# Fitting a minibinder to a Thoeris anti-defense 2-like protein

How can one small protein complement a surface that mixes oily side chains, charged groups and exposed backbone? Covering nonpolar atoms usually pays, but a polar group stripped of water needs a new partner. Here an 86-residue minibinder meets that problem on a Thoeris anti-defense 2-like domain-containing protein.

Target sequence: MERFIGTKLIKATPMTRLVYNQYRGWELPENENGEDEGFLVEYLDGGASNDDRHEGYISWSPAEVFHRAYQPLDAMNFGHALEMLKLGEAVSRAGWNGKGMFLYLVPAPAEGYPAQTGVAKKFFGENALVPYGPYIAMKTATGEVVPWLCSQTDALAEDWGVVEIHEE

Starting binder: GKNRLLAEFRDAIDDEESMELFLAIVEELQRQSPGSRFLNELVKNARAQLAMLRERRRRKYVDNYVRVGGKKYRIRQRTGEDVEDQ

All structures and changes in binding described here are computed, not measured. Each variant makes one or two swaps in the template, meaning the best binder so far, and replaces it only by improving on it.

## The helices and the second strand

Will D11F let the binder engage the target more strongly? Yes, far more strongly, according to the prediction. The starting binder has no reliable bound position, whereas F11, in its first helix, settles against target T13, M15, Y23 and L40. This largely nonpolar patch probably welcomes an aromatic ring where a charged aspartate would be costly to bury. D11F enters the template.

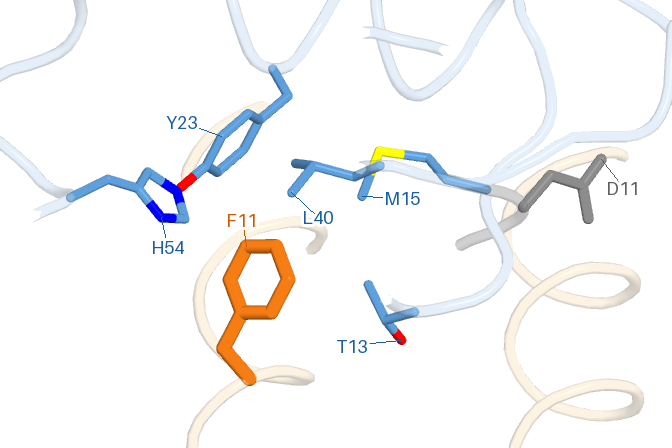
D11F among target T13, M15, Y23, L40 and H54, with the old binder overlaid on the new pose, the old side chain gray, the new one orange and target residues blue. Each close-up shows one of several predicted models, with close polar atoms joined by dashes; the text counts only contacts that most of the models share.

Is it true that Q49K changes binding very little? No, predicted binding deteriorates. In the binder's third helix, glutamine and lysine alike only graze target T13 and P14. Contacts shift along the first helix, but nothing local explains the loss.

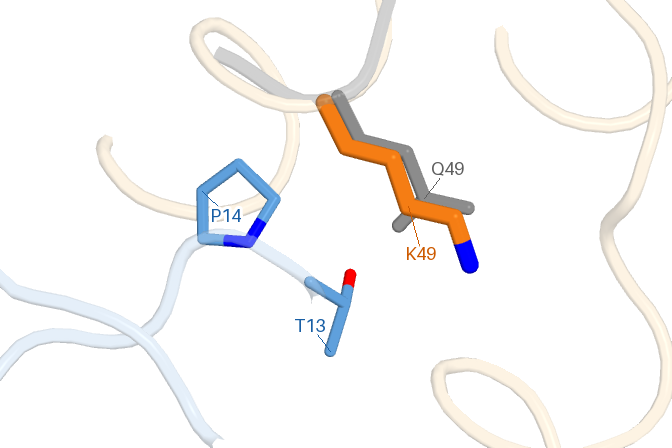
Q49K beside target T13 and P14.

Would R59E+R74E hurt the binder's grip? Yes, the modelled grip weakens greatly, leaving no dependable pose. Binder R59, in a loop, and R74, in the second strand, form salt bridges with target D74 and E168 respectively. Glutamates would turn both attractions into repulsions, a plausible cause, although neither swap can be blamed alone.

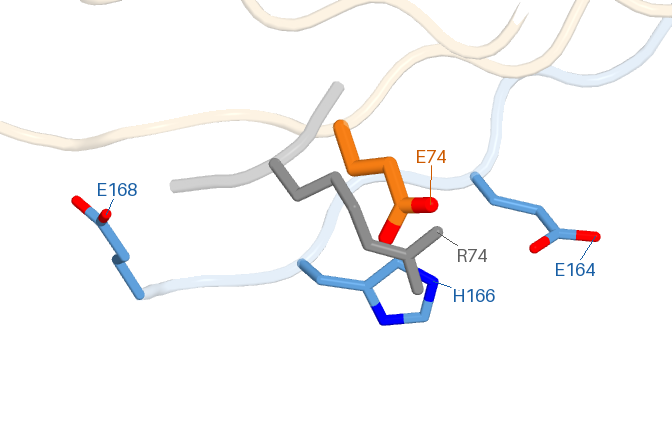
R74E near target E164, H166 and E168.

Which way does K72R shift affinity? Neither way; it is expected to stay about level, so the template keeps lysine. Both residues make a backbone hydrogen bond with target E168. Arginine exchanges packing against that glutamate for a salt bridge, with no evident profit.

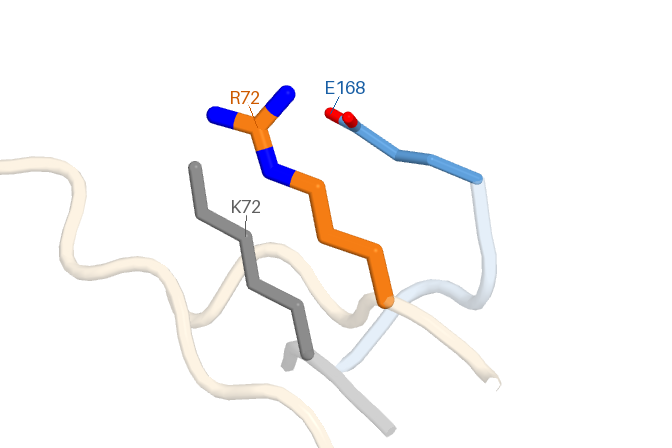
K72R beside target E168.

Does N45G+Q77R make the complex less stable? Yes, computed stability falls sharply. Glycine gives up binder N45's hydrogen bonds to target T16 and its packing against M15, T16 and V19, and may also loosen the helix. Binder R77 still bonds to target S92, but trades contacts with G100 and M101 for A94, D159 and G161. Either swap could be responsible.

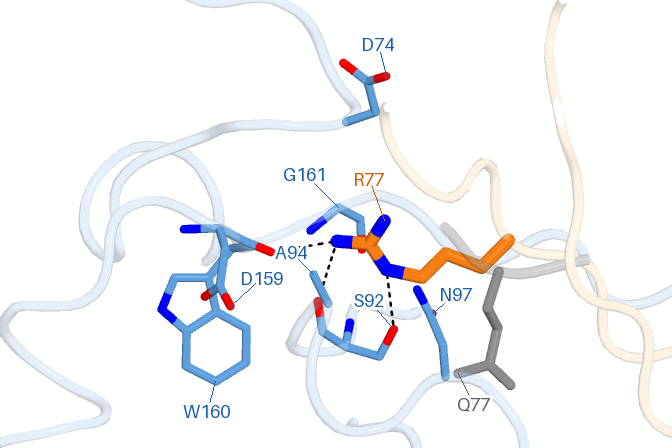
Q77R with target D74, S92, A94, N97, D159, W160 and G161.

## Polar positions around the interface

What is the verdict on E8S+N64T? It is predicted to be beneficial, and both swaps join the template. Binder S8 hydrogen-bonds to target R53, replacing glutamate's salt bridge there and its packing against Y23 and R53. In the binder's first strand, T64 rests on target G100, which asparagine only brushes. Threonine generally suits strands, but the credit belongs to the pair.

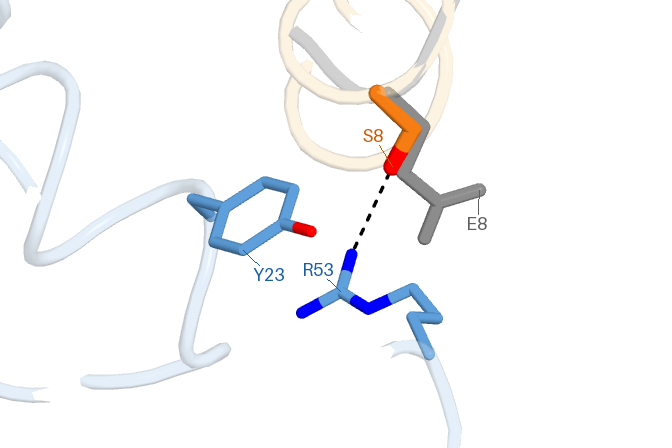
E8S beside target Y23 and R53.

Will R37E+K44R strengthen engagement? No, modelled binding is about as strong as before. Two marginal binder positions gain contacts: E37 lies against target L18, while R44 bonds to the backbone of target E35 and forms a salt bridge with target E37. The cost of taking charged groups out of water may offset these gains.

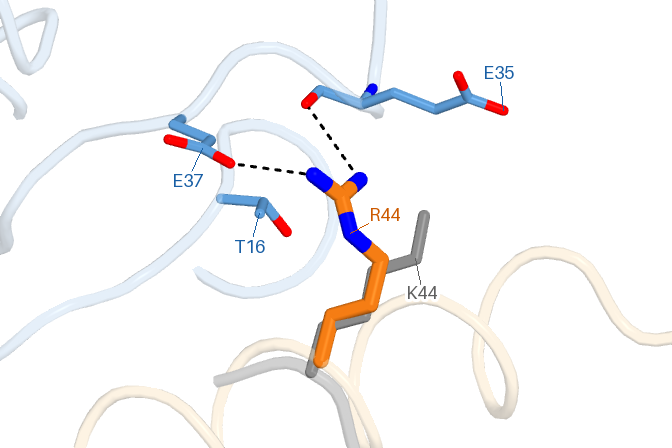
K44R with target T16, E35 and E37.

Is it true that Y73I+R78K makes little difference? No, computed binding worsens. Binder I73 touches target E167 as tyrosine does, and binder K78 preserves arginine's salt bridge, hydrogen bond and packing with target D74. The contacts leave this decline unexplained.

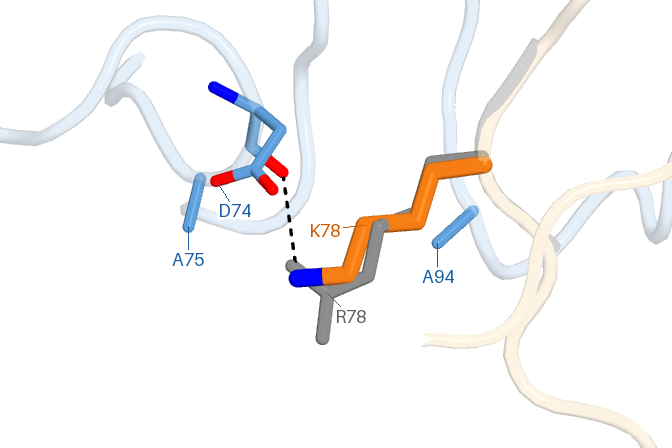
R78K near target D74, A75 and A94.

Would S36D loosen the binder's hold? No, binding is expected to hold steady. Neither side chain at this loop position makes lasting contact with the target, so the added charge probably has little to act on.

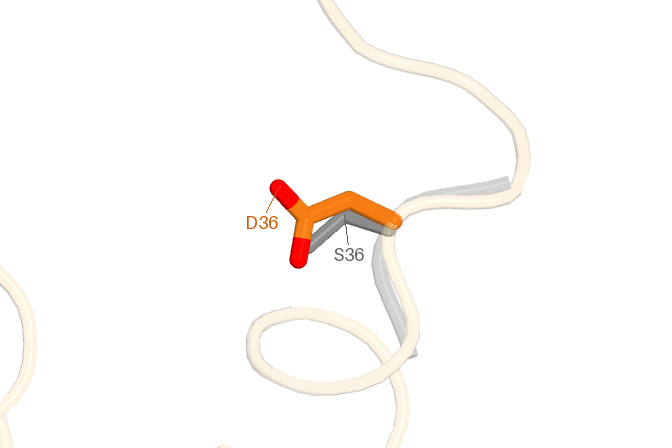
S36D, with no target residue close enough to draw.

In which direction does N3A+T64F move affinity? Downward, in the prediction. Alanine loses binder N3's hydrogen bond to target Q22. Binder F64 spreads across target G98, K99 and G100, while binder T79 loses its bond to target N97. The ring may disturb this glycine-rich loop, though its effect cannot be separated from alanine's.

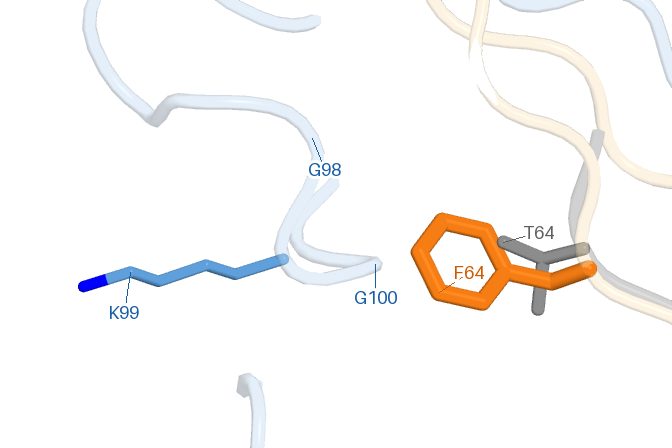
T64F against target G98, K99 and G100.

## Helix faces and backbone pairing

Does E41F destabilize the association? Yes, severely, as modelled. Binder E41 hydrogen-bonds to target T16 and lies against L18 and the like-charged E35. Phenylalanine keeps the packing and removes the repulsion, but loses the bond. Its ring may be too bulky for this spot on the third helix.

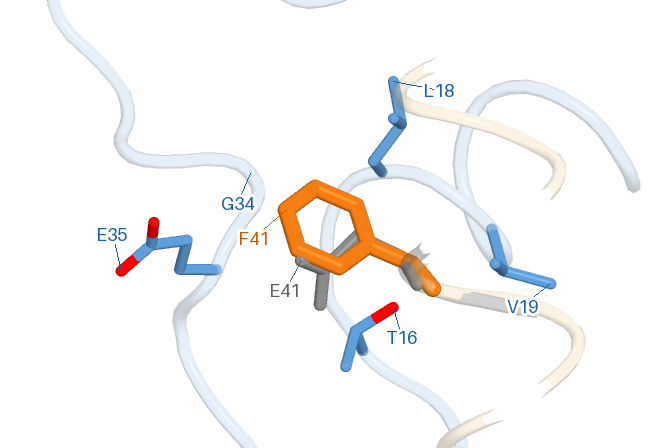
E41F among target T16, L18, V19, G34 and E35.

How does A7I fare? It is predicted to be highly detrimental. Binder A7 nestles against target Y23, whereas isoleucine finds no lasting contact. Binder S8 and R10 also lose their hydrogen bonds to target R53 and T13, suggesting that the larger, branched side chain unseats the first helix.

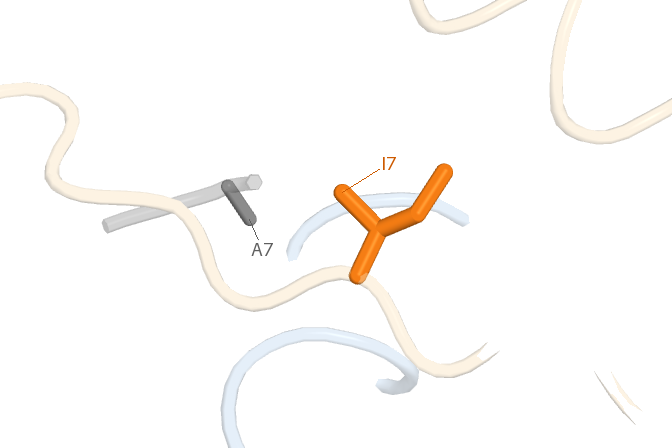
A7I, with the old binder overlaid on the new pose and no target residue near enough to draw.

Will L42K+R74K make the binder hold more tightly? No, predicted binding is far weaker, with no trustworthy pose. Binder L42 lies at the edge of target V19, where a charge may be unwelcome. Binder R74 pairs with the backbone of target H166 and forms a salt bridge with E168, which the shorter lysine might reach less well. Their separate effects are unresolved.

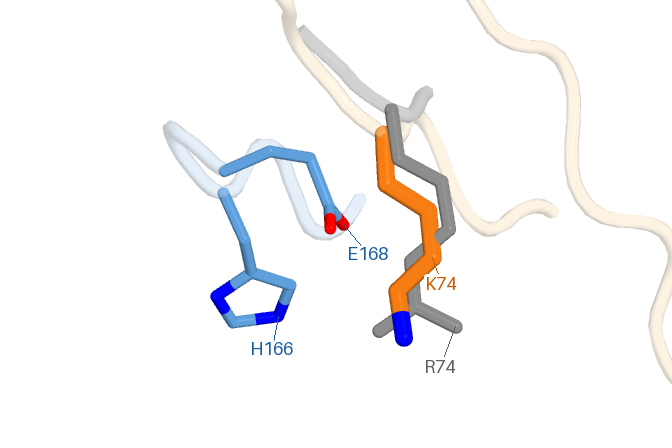
R74K near target H166 and E168.

Is it true that R76G hardly affects binding? No, computed binding deteriorates drastically, and the binder cannot be placed reliably. Binder R76 makes a backbone-to-backbone hydrogen bond with target E164. Glycine has the atoms for that bond, but its flexibility probably undermines the strand that presents them.

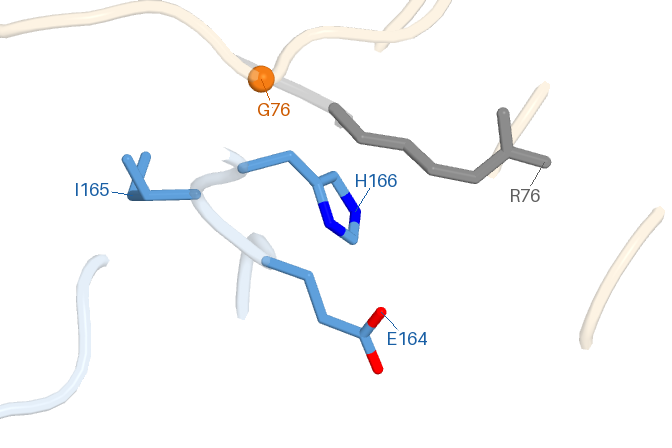
R76G alongside target E164, I165 and H166.

Would E41A hurt the grip? No, it is predicted to improve it, and the swap is carried forward. Binder A41 still touches target L18 and E35 and bonds to T16 through its own backbone. Binder F38 gains packing against target L18, although binder N45 loses its bonds to target T16. Since phenylalanine also removes the charge yet does badly, the likely benefit is relief of repulsion without added bulk.

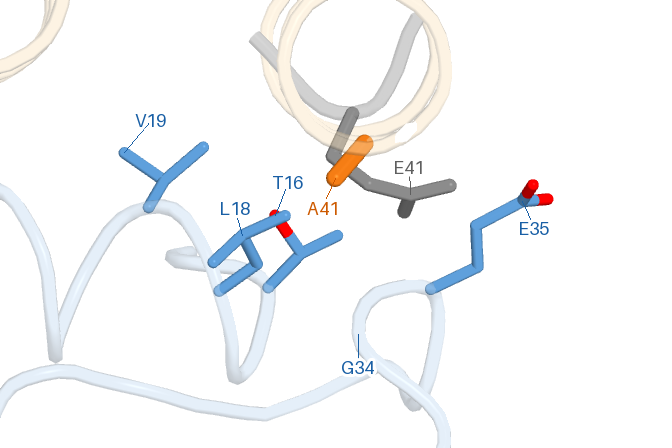
E41A among target T16, L18, V19, G34 and E35.

Where does R37K+Q49K take affinity? It is expected to remain about the same. In this template, binder R37 bonds to the backbone of target P29 and E32 and forms a salt bridge with E30. Lysine surrenders these, while binder K49 gains a bond to target T13 and packing against P14. Losses and gains may cancel; the earlier setback with Q49K alone suggests that context matters.

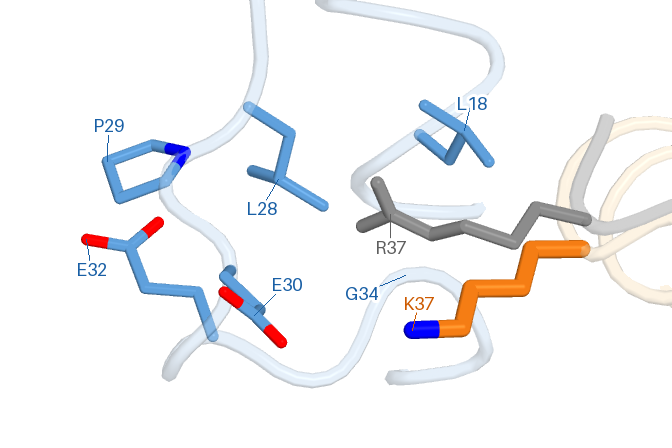
R37K with target L18, L28, P29, E30, E32 and G34.

Does R37P+R74K leave the complex less stable? Yes, modelled stability drops. Proline forfeits binder R37's polar contacts and may distort the third helix. Binder K74 retains backbone pairing with target H166 but loses the salt bridge to E168. Other variants tolerate losing R37, so proline itself or the missing bridge at binder position 74 seems a likelier cause.

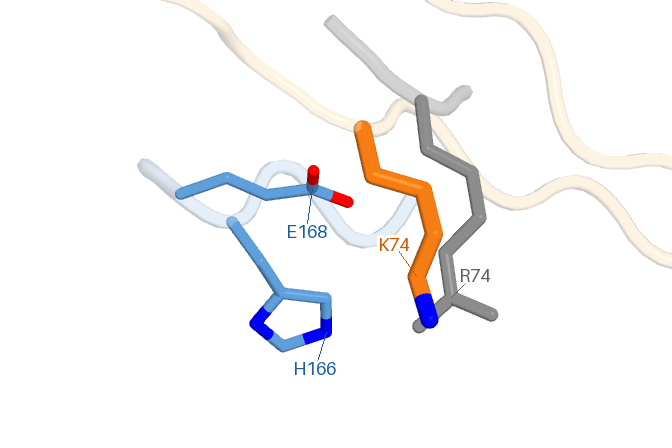
R74K beside target H166 and E168.

## The whole interface

The best design overall is E8S+D11F+E41A+N64T, predicted to bind far better than the start and with a confidently modelled interface.

Final binder: GKNRLLASFRFAIDDEESMELFLAIVEELQRQSPGSRFLNALVKNARAQLAMLRERRRRKYVDTYVRVGGKKYRIRQRTGEDVEDQ

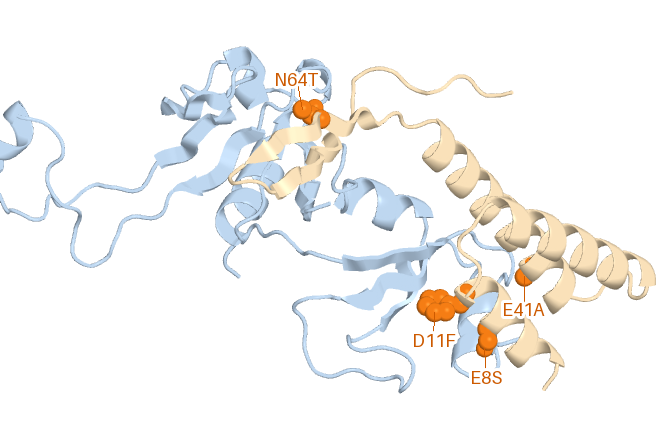
The final complex, with the target pale blue, the binder pale orange and side chains that differ from the start as orange spheres.

What does this target want from a binder? The predictions favor a hydrophobic anchor, here phenylalanine, at binder position 11, against target M15, Y23 and L40. They favor small residues at binder positions 7 and 41, with the latter uncharged beside target E35. Binder S8 and T64 help as a pair.

Along the target's acidic C-terminal end, the predictions favor a binder strand that pairs backbone to backbone through positions 72, 74 and 76. Binder arginines at 59 and 74, facing target D74 and E168, look worth keeping, as do binder L42, N45 and Q77, though all of that evidence comes from double swaps.

The predictions argue against bulk at binder positions 7 and 41, glycine in the pairing strand and, probably, acids facing the target's acids. Extra salt bridges or broader contact do not by themselves promise better predicted binding.